Designing a nanobody against a four helix bundle protein

The target is a four helix bundle protein from Chloroflexales: MTPFEQQLMERLEDYALRIIAVYNALPDYPASGHQVAQVLGKQLLRSGTSVGANYAEAIRSHSLADKAARQQICIKELEETAYWLRLLVKADLIAALRLESLLAETSELTAIFVASVCKLKNET

The starting nanobody, numbered sequentially along its chain, is: QVQLVESGGGLVQAGGSLRLSCVVSGSISSDYIVGWYRQAPGKQRELVAAISGKGNTYYVDSVKGRFTISKDNAKKTVYLQMNSLKPEDTADYFCNLRNGITRGGDVWGQGTQVTVSS

Here is the predicted structure of the unmutated complex.
């Protein structure tokens, strides 16, 4: 595993912990909105924590095509995660200010994987 | 203001088990994540497992099914039960407490050494 891959894995694990922290901050029973928060929060947890898991699979892949395919999944999970984060704000379940840096990180990670997939496809 | 003290490390044969403890002293909000990290000599510190104030857990793939993170709120203690230990689990293990959504403001413990012999 290269230094770049090690740093990105650590960044994705930090991202996963930040996603878990968003879920921890959502309204809980009996607060208003807790039922919606539970449903949307579970979707967020799945997508946000799957990014690192899929990247770990990409690192272990035997082919450039499979590496690219695994990283396309990372992009999809990041785009879905951004959707759930924005929806939680629109549903008034968490303040937009609290998610500002995490949404920025989501966009930055997406750009990293888009560039990586582009590079991998040019090499196949 | 917040302090973390790890214990429970030691020497164990491969296939064995250990339970690490992290005692949290001081005042903490309910809006926290406690994580176990490890660092082998010459390597970067890496996440192992984490638990939120609500009890949600996260594990890295290499320890899933072997390690269990848990907490006892009354004792202000977070545990890492480590089963089926392998030589590659040998490291200093550190407890970390963080405000979870933003980076920064982490509190670290002093660490406890785990050595797994083959």

All structures and binding effects here are predictions from modelled complexes, not measurements.

The first round substitutes I to L at position 101, in the binder's CDR3, and the predicted advantage goes to the starting design. I101 rests against target A21, V22 and R98, and its backbone hydrogen-bonds to target R18. Leucine keeps those three neighbours but loses the bond. The two side chains are isomers, so the position of the branch probably matters here.

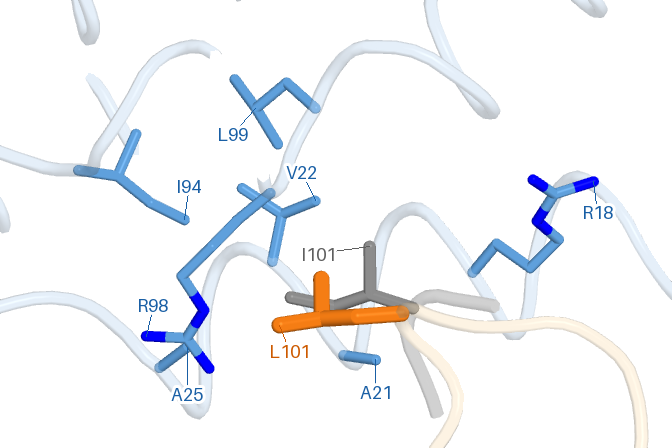
I to L at position 101 near target R18, A21, V22 and R98, with the old side chain gray, the new one orange and the target blue. Only one of the repeated predictions is pictured each time, with dashes for its possible hydrogen bonds; some don't hold up in repeat predictions, and the text doesn't count them.

If Y to W at position 58 is introduced, the predicted verdict is severe impairment. This CDR2 tyrosine lies across target A16, L17, I20 and T49, a largely nonpolar patch suited to an aromatic ring. With tryptophan, no reliable complex emerges, perhaps because the double ring is too large. The starting design remains the running best.

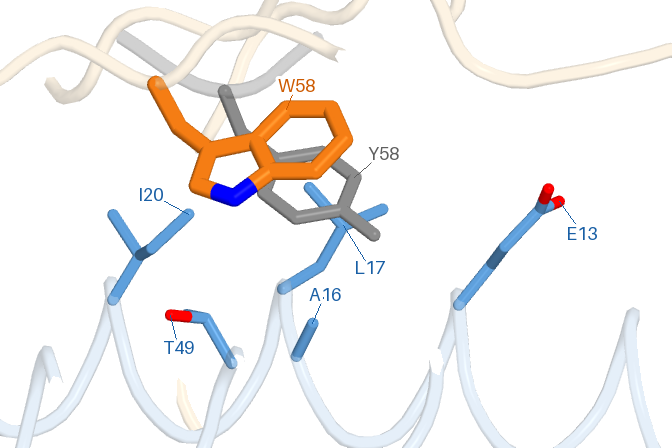
Y to W at position 58, with target A16, L17, I20 and T49.

With N to H at position 56 in place, the binder is expected to bind about the same. In CDR2, asparagine touches target Y23, whereas histidine touches target I20 and L45. Binder I101 also picks up target L102. The exchange of contacts appears roughly even, and the running best stays.

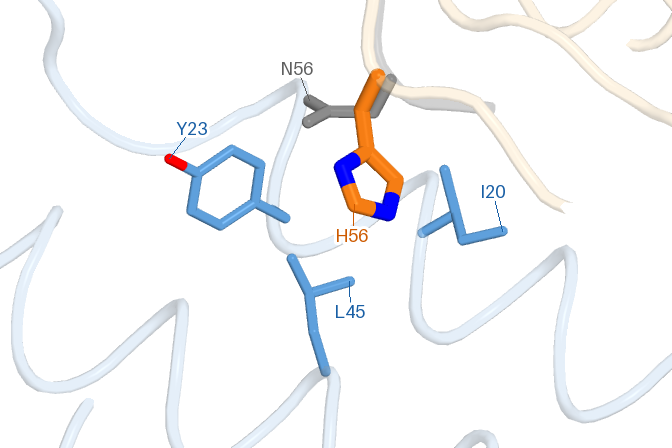
N to H at position 56, with target I20, Y23 and L45.

What I to V at position 33 does in the model is reduce binding. Both residues reach from CDR1 to target A21, and binder I101 again gains target L102. The contacts do not explain the loss, though valine is one carbon smaller and may fill the space less well. Isoleucine stays.

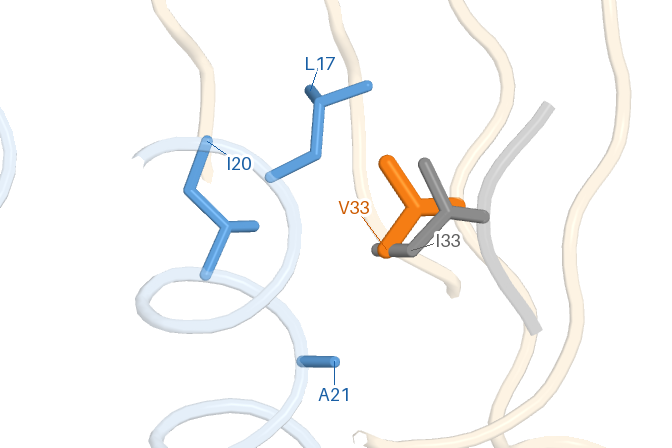
I to V at position 33, with target L17, I20 and A21.

The variant combining N to L at position 56 with G to S at position 104 is predicted to be affinity-enhancing. Where asparagine meets only target Y23, leucine spans target I20, Y23 and N24, and binder S52 gains a hydrogen bond to that N24. Position 104, in CDR3, has no lasting target contact before or after. A nonpolar side chain beside an isoleucine and a tyrosine is chemically sensible, but this round cannot divide the credit. Both substitutions enter the running best.

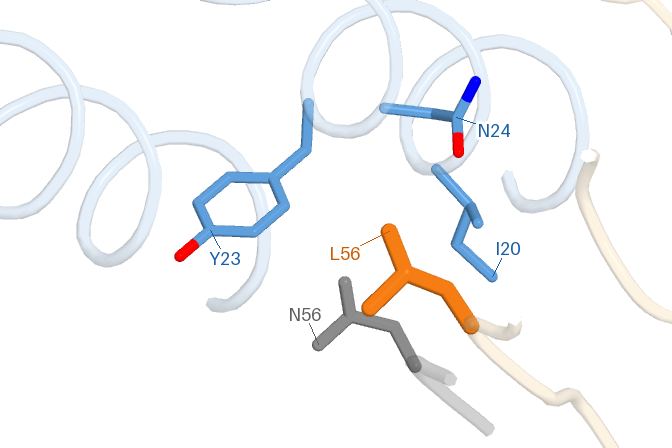
N to L at position 56, with target I20, Y23 and N24.

Predicted binding with I to L at position 33 improves. The side chain's contact shifts from target A21 to target L17, which binder L47 and Y58 also touch. Leucine branches farther from the backbone than isoleucine or valine, which may help it join this hydrophobic cluster. L33 is carried forward.

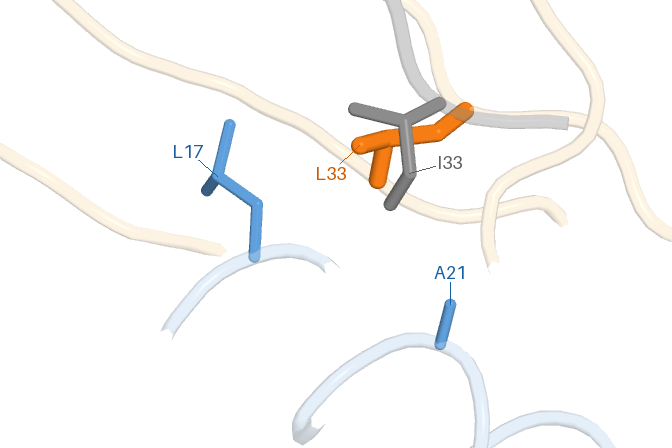
I to L at position 33, with target L17 and A21.

Next, Y to T at position 58 and I to V at position 101 together face the running best, which holds a large predicted advantage. The variant has no dependable placement on the target. Threonine removes the ring covering target L17 and I20, while valine shortens the side chain meeting target A21, V22 and R98. Either loss of nonpolar surface could be responsible, and neither substitution is kept.

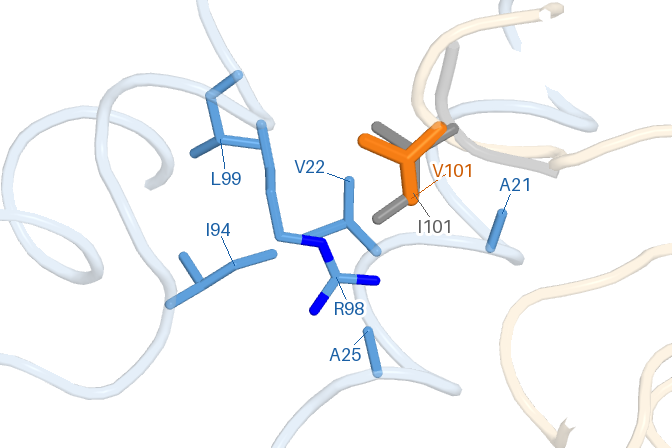
I to V at position 101, with target A21, V22, I94 and R98.

If L to W at position 33 is introduced, the expected result is much weaker binding. Leucine sits against target L17, but the tryptophan variant cannot be placed with any certainty. Taken with the valine result, this suggests a space sized for a medium aliphatic side chain. L33 stays.

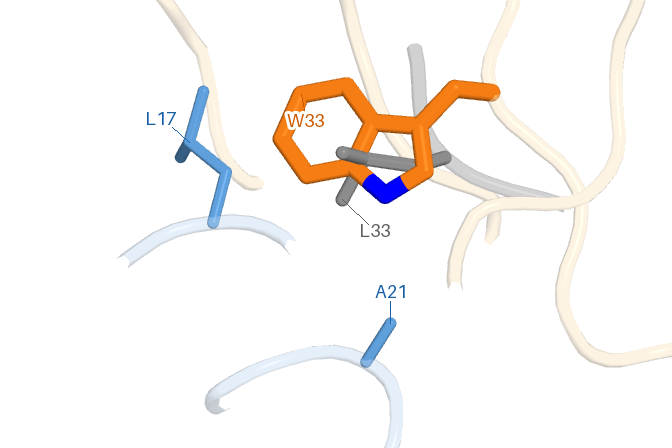
L to W at position 33, with target L17 and A21.

With S to Q at position 52 and I to T at position 101, the binder is predicted to bind far worse. S52, in CDR2, lies against target N24 and hydrogen-bonds to it. Glutamine may be too long for that role, and threonine brings a hydroxyl to the nonpolar target A21 and V22. No trustworthy complex is available to tell these explanations apart, and the pair is dropped.

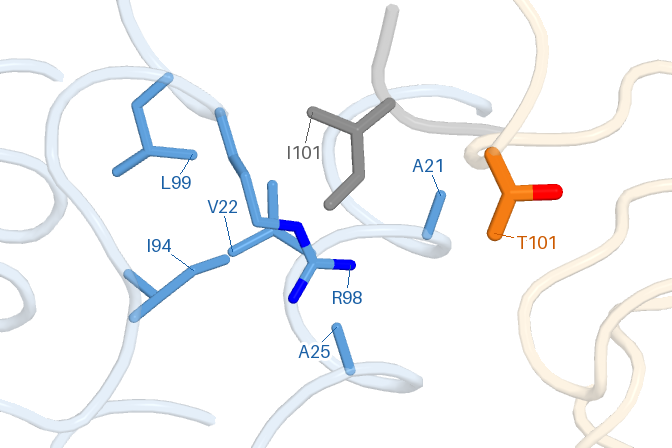
I to T at position 101, with the variant overlaid on the earlier design's pose near target A21, V22 and R98.

What I to L at position 101 does, now on a binder carrying L33, L56 and S104, is lower predicted binding. This time leucine keeps the backbone bond to target R18 as well as the contacts with target A21, V22 and R98. Binder S30 even gains a backbone hydrogen bond to target N24. The bond lost in the first round therefore cannot be the whole explanation, and isoleucine's shape probably just fits better. I101 stays.

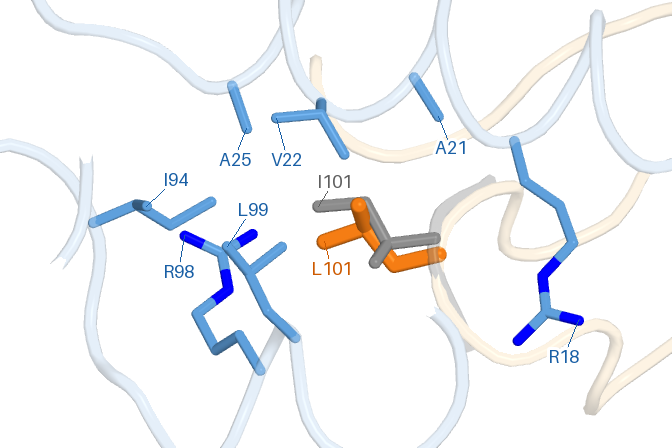
I to L at position 101, with target R18, A21, V22 and R98.

The variant with G to S at position 53 and L to W at position 56 is computed to be strongly affinity-lowering. In CDR2, G53 only grazes target N24, and serine makes a hydrogen bond to it. Tryptophan, however, retains only target Y23 of leucine's three partners, giving up I20 and N24. The lost contacts may outweigh the new bond, although the serine could carry its own cost. Neither is kept.

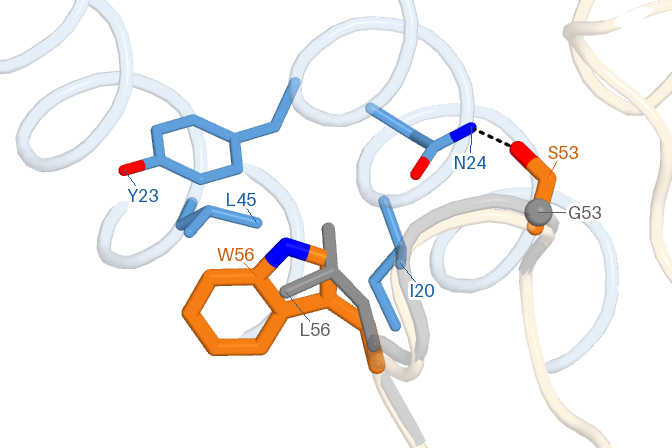
L to W at position 56 and G to S at position 53, with target I20, Y23 and N24.

Modelled binding with S to P at position 52 and T to E at position 102 worsens sharply. In CDR3, threonine only skims target R18, R98 and S101, while glutamate forms a salt bridge with target R98. But proline has no hydroxyl, and position 52 loses its bond to target N24. Binder K54 loses its side-chain contact with target N24 and its bond to the target L26 backbone, and binder L56 leaves target I20. A loosened CDR2 plausibly costs more than the salt bridge returns, and the running best stands.

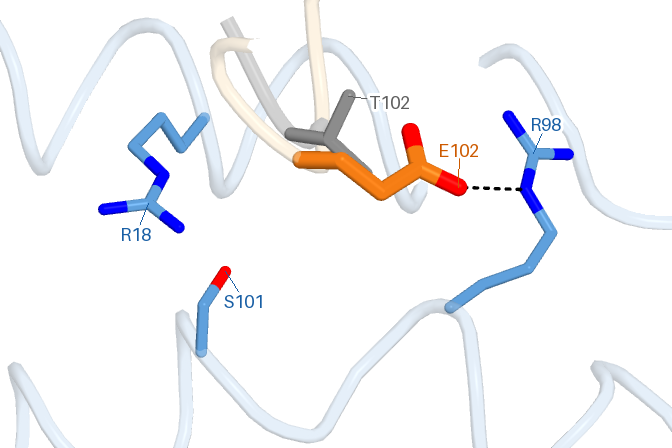
T to E at position 102, with target R18, R98 and S101.

For Y to D at position 32 against the running best, the predicted advantage goes to the variant. Neither residue at this CDR1 position makes a persistent target contact. Binder S30 regains its backbone hydrogen bond to target N24, but that also happens in the less favorable L101 variant, so contacts alone do not explain the gain. An indirect effect on the loop's shape is possible. D32 joins the running best.

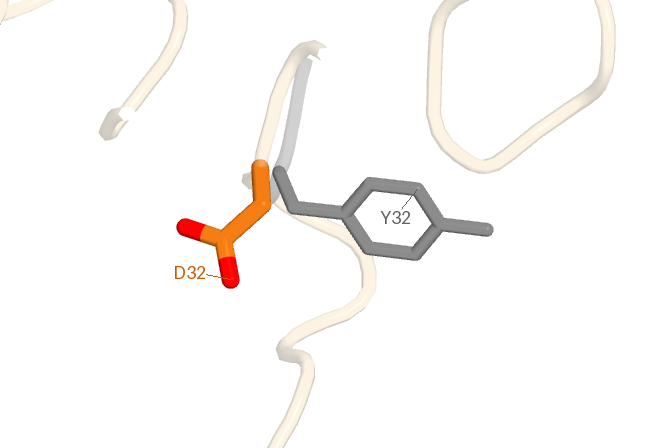
Y to D at position 32, with no target residue near enough to show.

If K to L at position 54 is introduced, the computed verdict is a large impairment. This CDR2 lysine forms a salt bridge with target D28 and hydrogen-bonds to the backbone of target N24 and L26, where a helix gives way to a loop. A positive amino group suits both the acid and the exposed carbonyls. Leucine offers nothing comparable, which likely explains why the variant finds no convincing binding position. K54 stays.

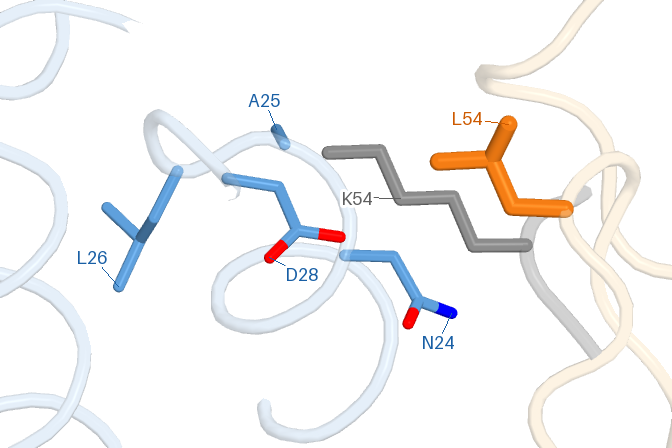
K to L at position 54, with target N24, L26 and D28.

With L to N at position 56, restoring the original residue, the binder is expected to bind much worse. Leucine's contacts with target I20, Y23 and N24 give way to an uncertain complex. This single substitution shows that the current design's prediction depends on L56, probably for its nonpolar surface. It says nothing about whether S104 helps. L56 is retained.

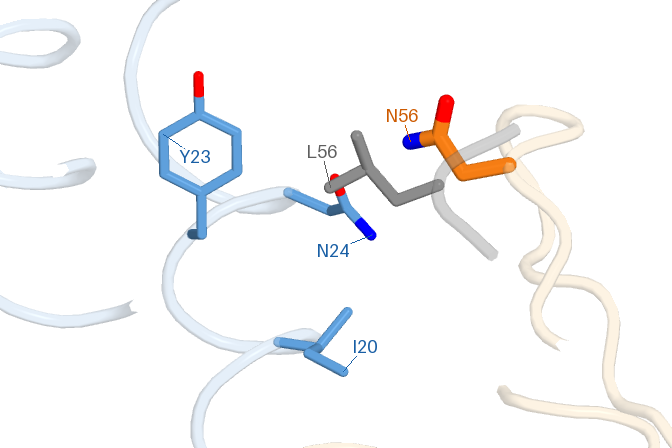
L to N at position 56, with target I20, Y23 and N24.

What G to F at position 100 does is greatly reduce predicted binding. This CDR3 glycine only brushes target L17, R18 and A21. Phenylalanine presses against the first two and adds a backbone bond to target R18, while binder L33 gains target A21. However, binder L56 loses target N24, and binder R103 loses its close contact with target D14. The ring may push its neighbours out of place, or the loop may need glycine's flexibility. G100 stays.

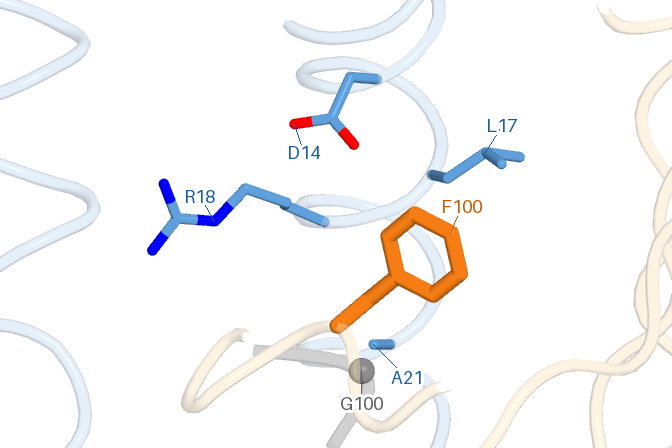
G to F at position 100, with target D14, L17, R18 and A21.

The variant with S to H at position 52 and I to D at position 101 is modelled as affinity-lowering. The binder docks differently, with histidine against target T49 and A53 and aspartate only just reaching target K42. The bond from position 52 to target N24 is gone, as is the hold of position 101 on target R18, A21, V22 and R98. Either a bulky ring at 52 or a charge at 101 could disfavor the original arrangement. The pair is not adopted.

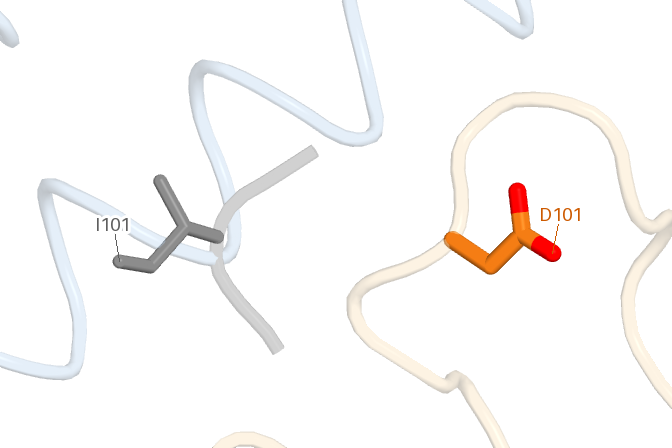
I to D at position 101, with the old binder overlaid on the new pose and no target residue near enough to show.

Predicted binding with S to D at position 52 worsens greatly. Aspartate still hydrogen-bonds to target N24 but no longer nestles against it. Binder T102 gains target R98, yet binder S30 loses its bond to target N24, and binder L33 and L47 both lose target L17. A larger, charged residue here seems to shift the binder away from its hydrophobic contacts. S52 stays.

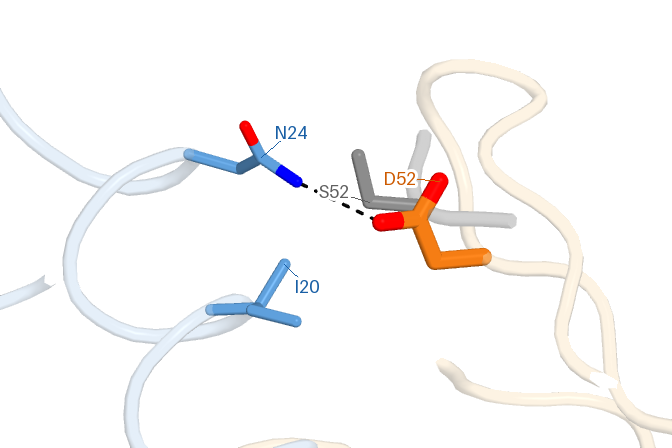
S to D at position 52, with target I20 and N24.

The best design overall carries Y to D at position 32, I to L at 33, N to L at 56 and G to S at 104. It is predicted to bind far better than the start, and its modelled interface is well defined.

Its sequence is: QVQLVESGGGLVQAGGSLRLSCVVSGSISSDDLVGWYRQAPGKQRELVAAISGKGLTYYVDSVKGRFTISKDNAKKTVYLQMNSLKPEDTADYFCNLRNGITRSGDVWGQGTQVTVSS

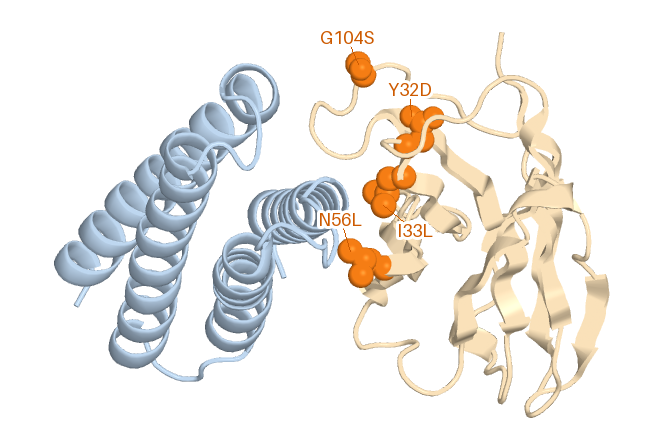
The final complex, with the target pale blue, the binder pale orange and side chains that differ from the start as orange spheres.

On this target, the predictions favor closely fitted nonpolar side chains along the helix bearing L17, I20, A21, V22 and Y23. Binder L33, L47, A50 and Y58 gather around target L17, binder L56 covers target I20 and Y23, and binder I101 meets target A21 and V22. Leucine is the best residue tried at 33 and 56, tyrosine at 58 and isoleucine at 101.

Around that core, the predictions favor a small, neutral serine at 52 for target N24, and a long, positive lysine at 54 for target D28 and the nearby backbone. Binder R98 and R103 form salt bridges with target D14, and binder D31 with target R98, though these positions are not varied here. Aspartate is preferred to tyrosine at 32 without any lasting target contact.

The predictions argue against tryptophan at 33 or 58, phenylalanine at 100, aspartate at 52, leucine at 54 or 101, valine at 33 and a return to asparagine at 56. They also caution against valuing a new hydrogen bond or salt bridge when it comes at the expense of the existing fit.